The surface covered by the nanobody consisted of helices and adjoining loops on a helix-turn-helix domain-containing protein from Pseudomonadota.

Target sequence: MNKATSAEVFPPGEFLREELEARHWTQTELAGIIGCPVRIINKIILGKKSITQKIAIQLGESLGTGPEVWMNLESQFQFSKHAVLASDHR

Starting nanobody sequence: EVKLVESGGGLVQPGGSLRLSCAASGSISRLYFMGWYRQTPGKQRDLVADITNSGRTRYGDSVKGRFTISRDNTKNTVYLQMNSLKPEDTAVYYCYGFDLLAGNYWGQGTQVTVSS

Backbone model:
Amino acid sequence: MNKATSAEVFPPGEFLREELEARHWTQTELAGIIGCPVRIINKIILGKKSITQKIAIQLGESLGTGPEVWMNLESQFQFSKHAVLASDHR
Amino acid sequence: EVKLVESGGGLVQPGGSLRLSCAASGSISRLYFMGWYRQTPGKQRDLVADITNSGRTRYGDSVKGRFTISRDNTKNTVYLQMNSLKPEDTAVYYCYGFDLLAGNYWGQGTQVTVSS
Repeated sequence: MNKATSAEVFPPGEFLREELEARHWTQTELAGIIGCPVRIINKIILGKKSITQKIAIQLGESLGTGPEVWMNLESQFQFSKHAVLASDHR
Repeated sequence: EVKLVESGGGLVQPGGSLRLSCAASGSISRLYFMGWYRQTPGKQRDLVADITNSGRTRYGDSVKGRFTISRDNTKNTVYLQMNSLKPEDTAVYYCYGFDLLAGNYWGQGTQVTVSS
């Protein structure tokens, strides 16, 4: 149980950015690998677009993580944005 | 599984400095960020600082300008340089890490005591 943190929950795009940096990939290269417009990747990284199930599958396959990690990160982020009550302690 | 080992805590006078280290070992797949939280008895753990694999940093408001976090990815080790220490910094400092597949990890903690 982690009851010590008041830190913000990271948008899923932060994890995607870190993964690209670790692989030395550009956003354009990732977009080409998964077959989507680069602007979609950019919006996800900037936190302006949610990771859909389709994109999670594409990321999971291309990055070797499986899709669930990306869906879980997205769900946690969306929940934290809407959970402002003291009982959540967010 | 990932294991976090902290070192460098101790007793120091106000205005003094300490440097904490935390080394990660074990089954490390994607260690996205590492950092430090601290806790005083009866209170929640508070963020002190964290740093991502690419070097982006975050600091708690009470330590900005006094503490510096850094990371050596070749050793999977994070460092916390604590300067201008105050009695209010007295706490147990916990190393913290986030692995993409395995989630959150915590060290056992190291005591930092700032007292005259």

All complex structures were predicted, and each effect on binding was estimated from them rather than measured. Residues were numbered sequentially along each chain, not by an antibody scheme, and every mutation was in the binder.

Y32S and R58Y together came out ahead of the starting sequence in the prediction. The starting nanobody could not be placed reliably on the target, so there were no earlier contacts to compare. Binder Tyr58, in CDR2, lay against target Phe10 and Glu14 and hydrogen-bonded to the latter, while Ser32, in CDR1, only grazed target Glu18. Tyrosine's ring and hydroxyl plausibly suited this mixed surface, but neither mutation was tested alone. The pair became the working design.

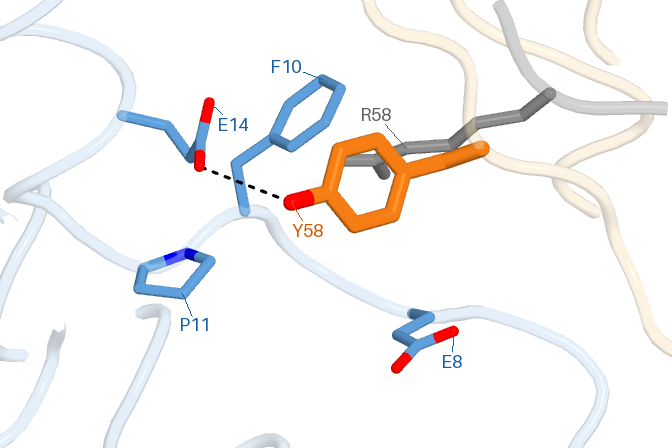
R58Y is shown with target Glu8, Phe10, Pro11 and Glu14, with the old side chain gray, the new one orange and target residues blue. Only one of the repeated predictions is pictured each time, with dashes for its possible hydrogen bonds; the text follows the consensus of the predictions, so the two can differ.

Combining Y58R with L101W left the design behind. Binder Arg58 kept target Phe10 but exchanged the Glu14 contacts for a salt bridge to Glu8. In CDR3, Trp101 rested on target Thr65, as leucine had, and added a hydrogen bond to the Gly64 backbone. Binder Leu47 left target Ala7, and binder Asp99 moved away from the like charge of target Glu19. The gains apparently did not cover the losses, and neither mutation was kept.

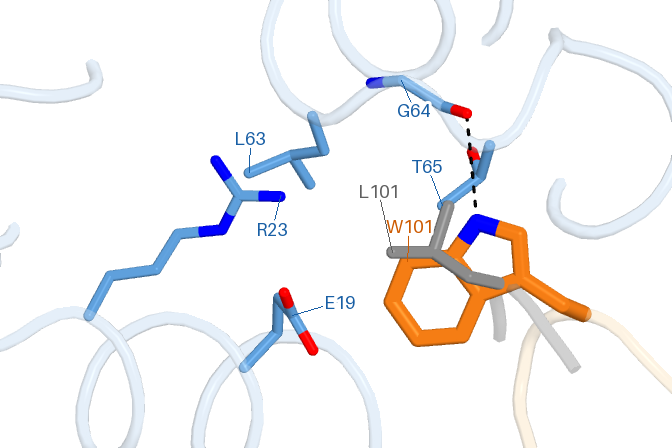
L101W is shown beside target Glu19, Gly64 and Thr65.

L101I came out about level with the working design and was not adopted. Binder Ile101 only brushed target Thr65, where leucine had packed, and binder Leu47 lost target Ala7. Those contacts seemed to matter little at this stage.

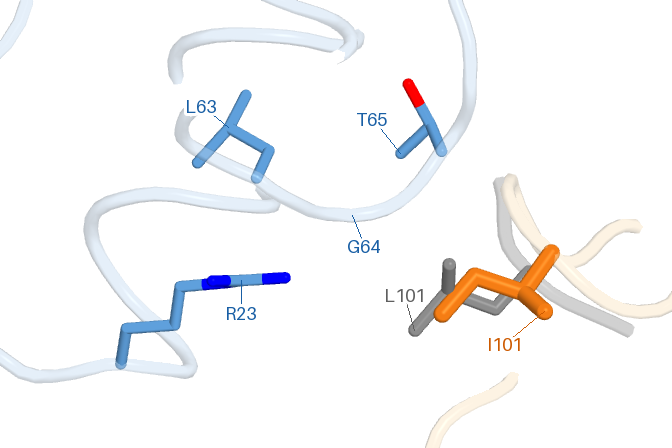
L101I is drawn with target Arg23, Leu63, Gly64 and Thr65.

With R56Y in CDR2, the prediction fell far behind. Binder Arg56 had formed a salt bridge with target Glu14, despite lying near the positive charge of target Arg17. The variant had no dependable binding position, which suggested that the charge pair helped to locate the nanobody and that a neutral ring could not replace it. Arginine was retained.

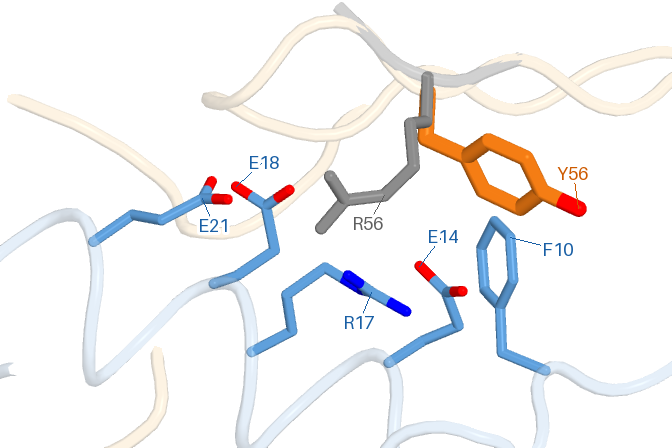
R56Y, overlaid on the earlier design's pose, is shown with target Phe10, Glu14, Arg17 and Glu18.

F98W, in CDR3, came out behind. Binder Phe98 had lain against target Phe15, whereas the tryptophan variant could not be placed with confidence. The larger ring may have fitted poorly, although no reliable contacts were available to confirm this. Phenylalanine stayed.

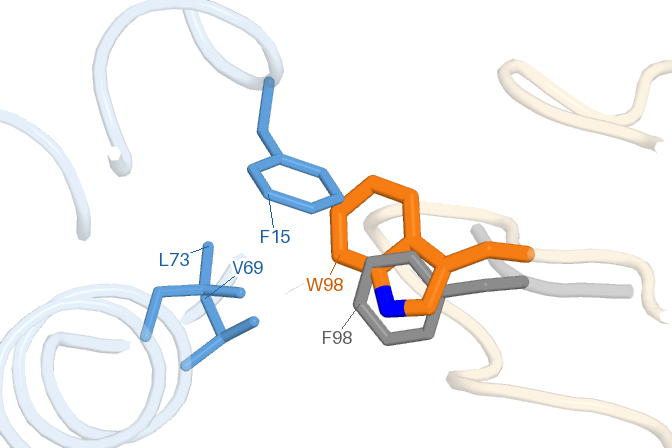
F98W is shown near target Phe15, Val69 and Leu73.

Pairing F98W with L100Y put the design far behind the working design. Binder Leu100 had nestled among target Phe15, Glu19, Val69 and Trp70, sharing Phe15 with binder Phe98. With both enlarged, the arrangement of the complex was uncertain. The setback exceeded that of F98W alone, suggesting that tyrosine added a cost in this largely hydrophobic patch. Both were discarded.

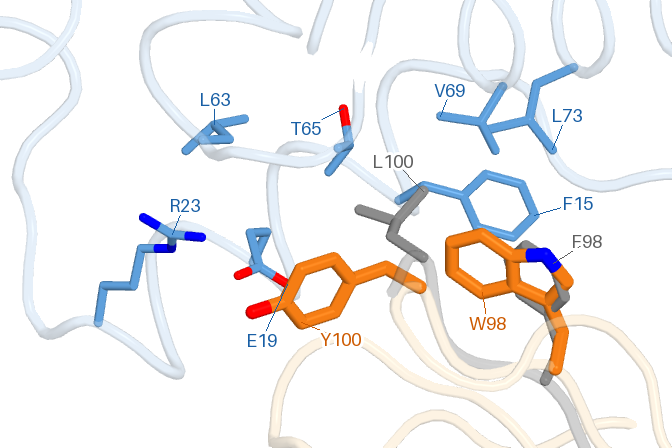
L100Y and F98W, overlaid on the earlier design's pose, are shown with target Phe15, Glu19, Val69 and Leu73.

The Y58E design trailed in the prediction and was set aside. Binder Glu58 still touched target Phe10, but it lost tyrosine's packing and hydrogen bond with Glu14 and brought a negative charge near target Glu8, a likely source of repulsion. The nanobody also shifted: its Leu100 reached target Thr65, while its Leu47 and Asp99 drew away from target Ala7 and Glu19, respectively.

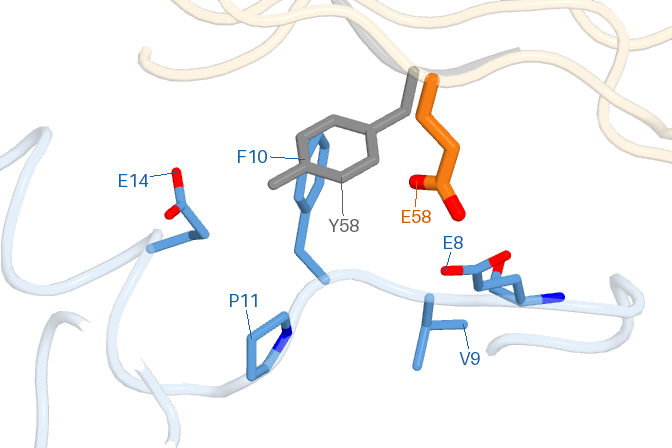
Y58E is drawn beside target Glu8, Phe10 and Glu14.

L100Q came out far behind. Binder Leu100 had contacted target Phe15, Glu19, Val69 and Trp70, and with glutamine no trustworthy complex emerged. Because the two side chains are of broadly similar size, polarity was the likelier problem, an amide being costly to bury against hydrophobic groups. Leucine was kept.

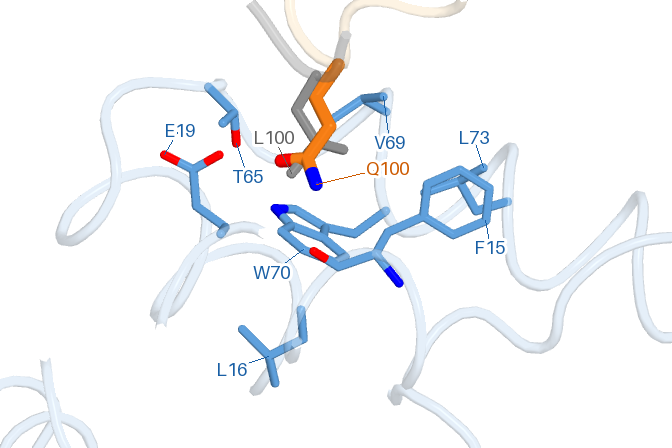
L100Q, overlaid on the earlier design's pose, is shown with target Phe15, Glu19, Val69 and Trp70.

A design carrying F33Y, T52S and Y58R fell behind. In CDR1, Tyr33 preserved phenylalanine's contacts with target Phe10, Phe15 and Glu18, but not Glu14. Binder Ser52 packed and hydrogen-bonded with target Glu18 just as threonine had, while binder Arg58 kept only Phe10. The nanobody moved, separating its Leu47 from target Ala7 and its Asp99 from target Glu19. Reduced contact with Glu14 may have contributed, but no single mutation could be blamed, and none was carried forward.

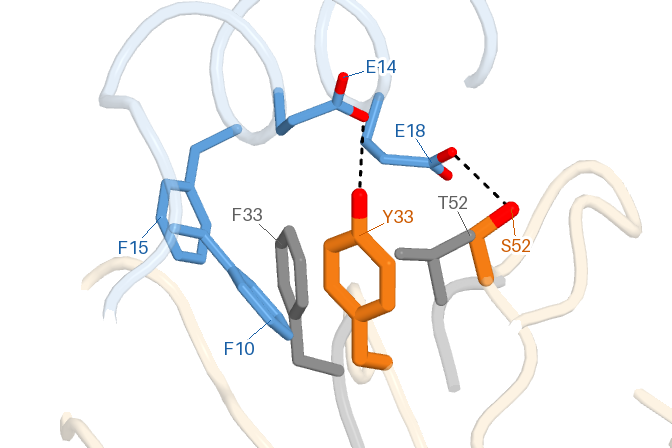
F33Y and T52S are shown with target Phe10, Glu14, Phe15 and Glu18.

L31I, F33I and L101W jointly moved the prediction ahead. Binder position 31 had no consistent target contact before or after. Binder Ile33 kept target Phe10 and Phe15 but traded Glu14 and Glu18 for the loop residues Ser6 and Ala7. Binder Trp101 retained target Thr65, reached Glu19 and hydrogen-bonded to the Gly64 backbone, which a leucine side chain cannot do.

The nanobody settled differently, with its Ser32 against target Phe15 and its Tyr37 touching target Ala4 and hydrogen-bonding to the Ser6 backbone. Binder Leu47 lost target Ala7, and binder Thr52 lost target Glu18. The benefit could not be assigned to one mutation, and all three entered the working design.

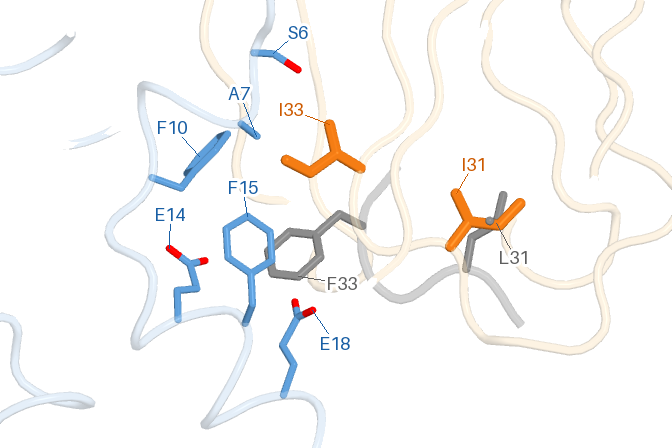
F33I and L31I are drawn with target Ser6, Ala7, Phe10 and Phe15.

On this background, T52N came out ahead and was adopted. Binder Asn52 preserved threonine's contact with target Phe10 and added a hydrogen bond to Glu14, probably because its amide reached farther than the hydroxyl. Elsewhere, binder Arg30 met target Ala22, and binder Tyr37 left target Ala4.

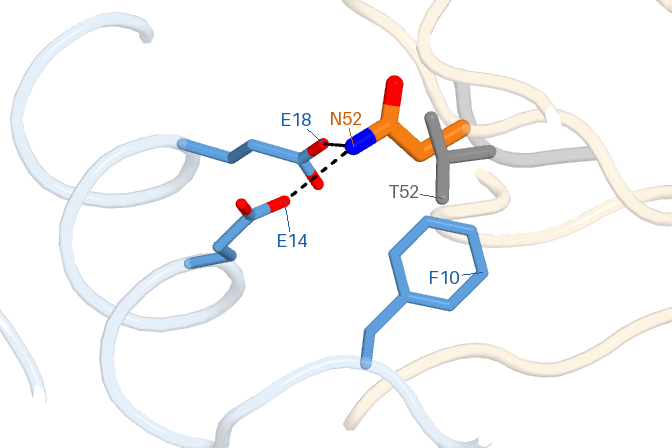
T52N is shown beside target Phe10, Glu14 and Glu18.

R56W with W101T landed far behind. Binder Trp56 only skimmed target Phe10, whereas arginine had lain across Phe10 and Glu14 and formed the salt bridge. Binder Thr101 scarcely reached target Thr65 and lost tryptophan's contacts with Glu19 and Gly64, and binder Leu100 also left Thr65. New contacts from binder Asn53 to target Glu18 and binder Ser54 to target Arg17 evidently did not compensate. Either mutation could have dominated, and both were dropped.

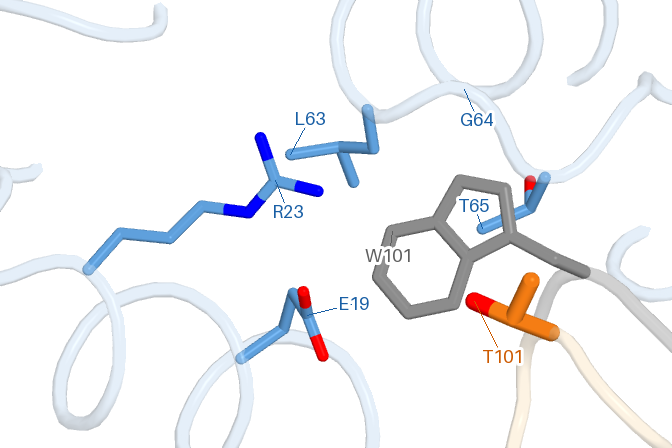
W101T is shown with target Glu19, Gly64 and Thr65.

N53R, in CDR2, put the design ahead in the prediction. Binder Asn53 had hardly met target Glu18, whereas Arg53 lay against it and formed a backbone hydrogen bond with it. Neighbouring binder Ser54 also gained hydrogen bonding to Glu18, although binder Arg30 approached the like charge of target Arg23. No salt bridge to Arg53 appeared, so the benefit seemed to come from closer seating of the loop around Glu18. The mutation joined the working design.

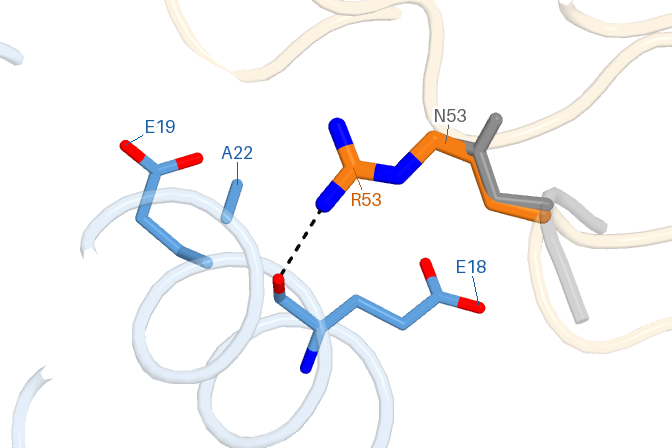
N53R is drawn near target Glu18, Glu19 and Ala22.

With F98Y, the design came out behind. Binder Tyr98 kept target Phe15 and Leu73 but lost Val69, and hydrogen bonding to target Glu18 passed from binder Ser54 to Ser32. Together with F98W, this suggested a hydrophobic site with little tolerance for anything larger or more polar than phenylalanine, which was retained.

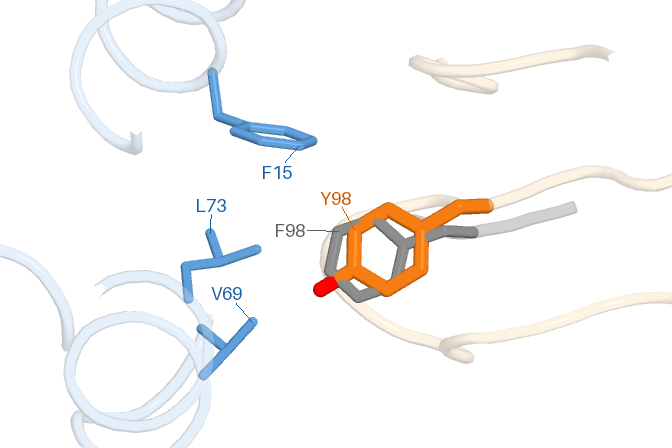
F98Y is shown with target Phe15, Val69 and Leu73.

Y58R alone left the prediction essentially unchanged. Like tyrosine, binder Arg58 lay against target Glu8 and Phe10, and it added a hydrogen bond to the Glu8 backbone, while a shift took binder Asp50 off Phe10. By then Tyr58 no longer bonded to target Glu14, which may explain why it was replaceable. The working design kept tyrosine.

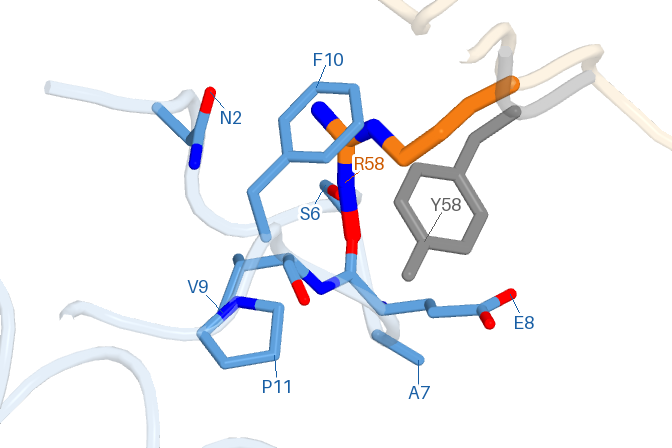
Y58R is drawn beside target Ala7, Glu8, Val9 and Phe10.

The combination of N52G, R56K and L100Y came out far behind and was not kept. Binder Gly52 lost asparagine's hydrogen bonds to target Glu14 and Glu18 and made only glancing contact with Phe10. Binder Lys56 kept Phe10 but, despite its charge, lost the Glu14 salt bridge. Binder Tyr100 stayed on target Phe15 and exchanged Thr65 and Trp70 for Val69 and Glu19, hydrogen-bonding to the latter. Binder Ser32 replaced Ser54 as a partner of Glu18. The thinned CDR2 network was a plausible cause, although the individual effects were not separated.

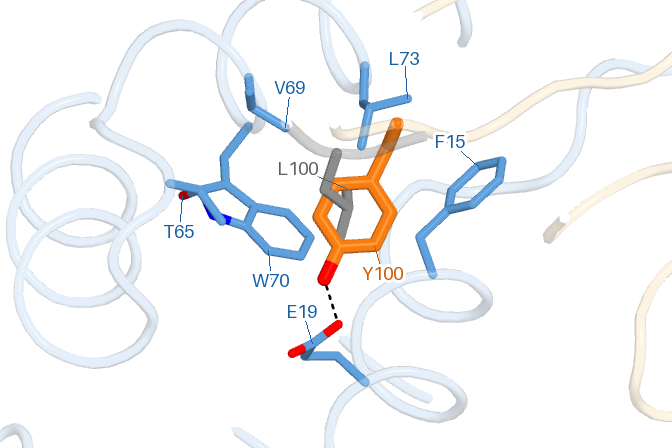
L100Y is shown among target Phe15, Glu19, Thr65, Val69 and Trp70.

The best design overall carried L31I, Y32S, F33I, T52N, N53R, R58Y and L101W. It came out far ahead of the starting nanobody, with a confidently predicted interface.

Final nanobody sequence: EVKLVESGGGLVQPGGSLRLSCAASGSISRISIMGWYRQTPGKQRDLVADINRSGRTYYGDSVKGRFTISRDNTKNTVYLQMNSLKPEDTAVYYCYGFDLWAGNYWGQGTQVTVSS

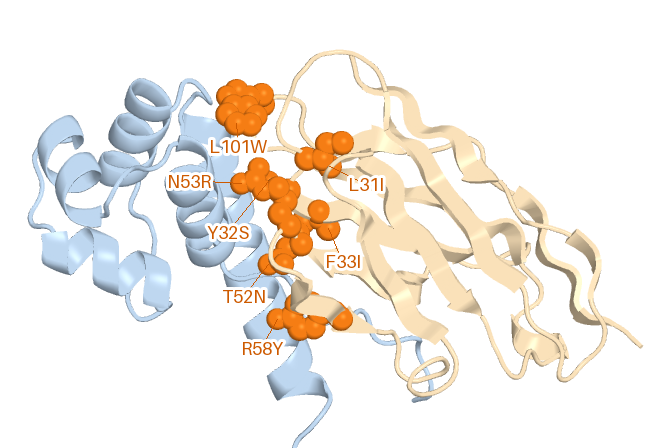
The whole final complex is shown with the target pale blue, the binder pale orange and the side chains that differ from the start as orange spheres.

Overall, the predictions favored hydrophobic cover for target Phe10 and Phe15, combined with polar partners for the nearby glutamates. Binder Ile33 spanned both rings, with Ser32 beside Phe15. In CDR3, the preferred residues were phenylalanine at 98, against target Phe15, Val69 and Leu73, and leucine at 100, against Phe15, Thr65 and Trp70. Binder Trp101 extended the interface to target Gly64 and Glu19, although it, like Ser32 and Ile33, was supported only in combination. On the polar side, the predictions favored binder Arg56 for the salt bridge to target Glu14, Asn52 for hydrogen bonds to Glu14 and Glu18, and Arg53 with Ser54 around Glu18. Binder Arg30 paired with target Glu19 but was never varied, and binder position 58 ultimately accepted tyrosine or arginine. The binder changes to avoid, by these predictions, were an aromatic replacement at 56, glutamate at 58, a larger ring at 98 and glutamine, or probably tyrosine, at 100.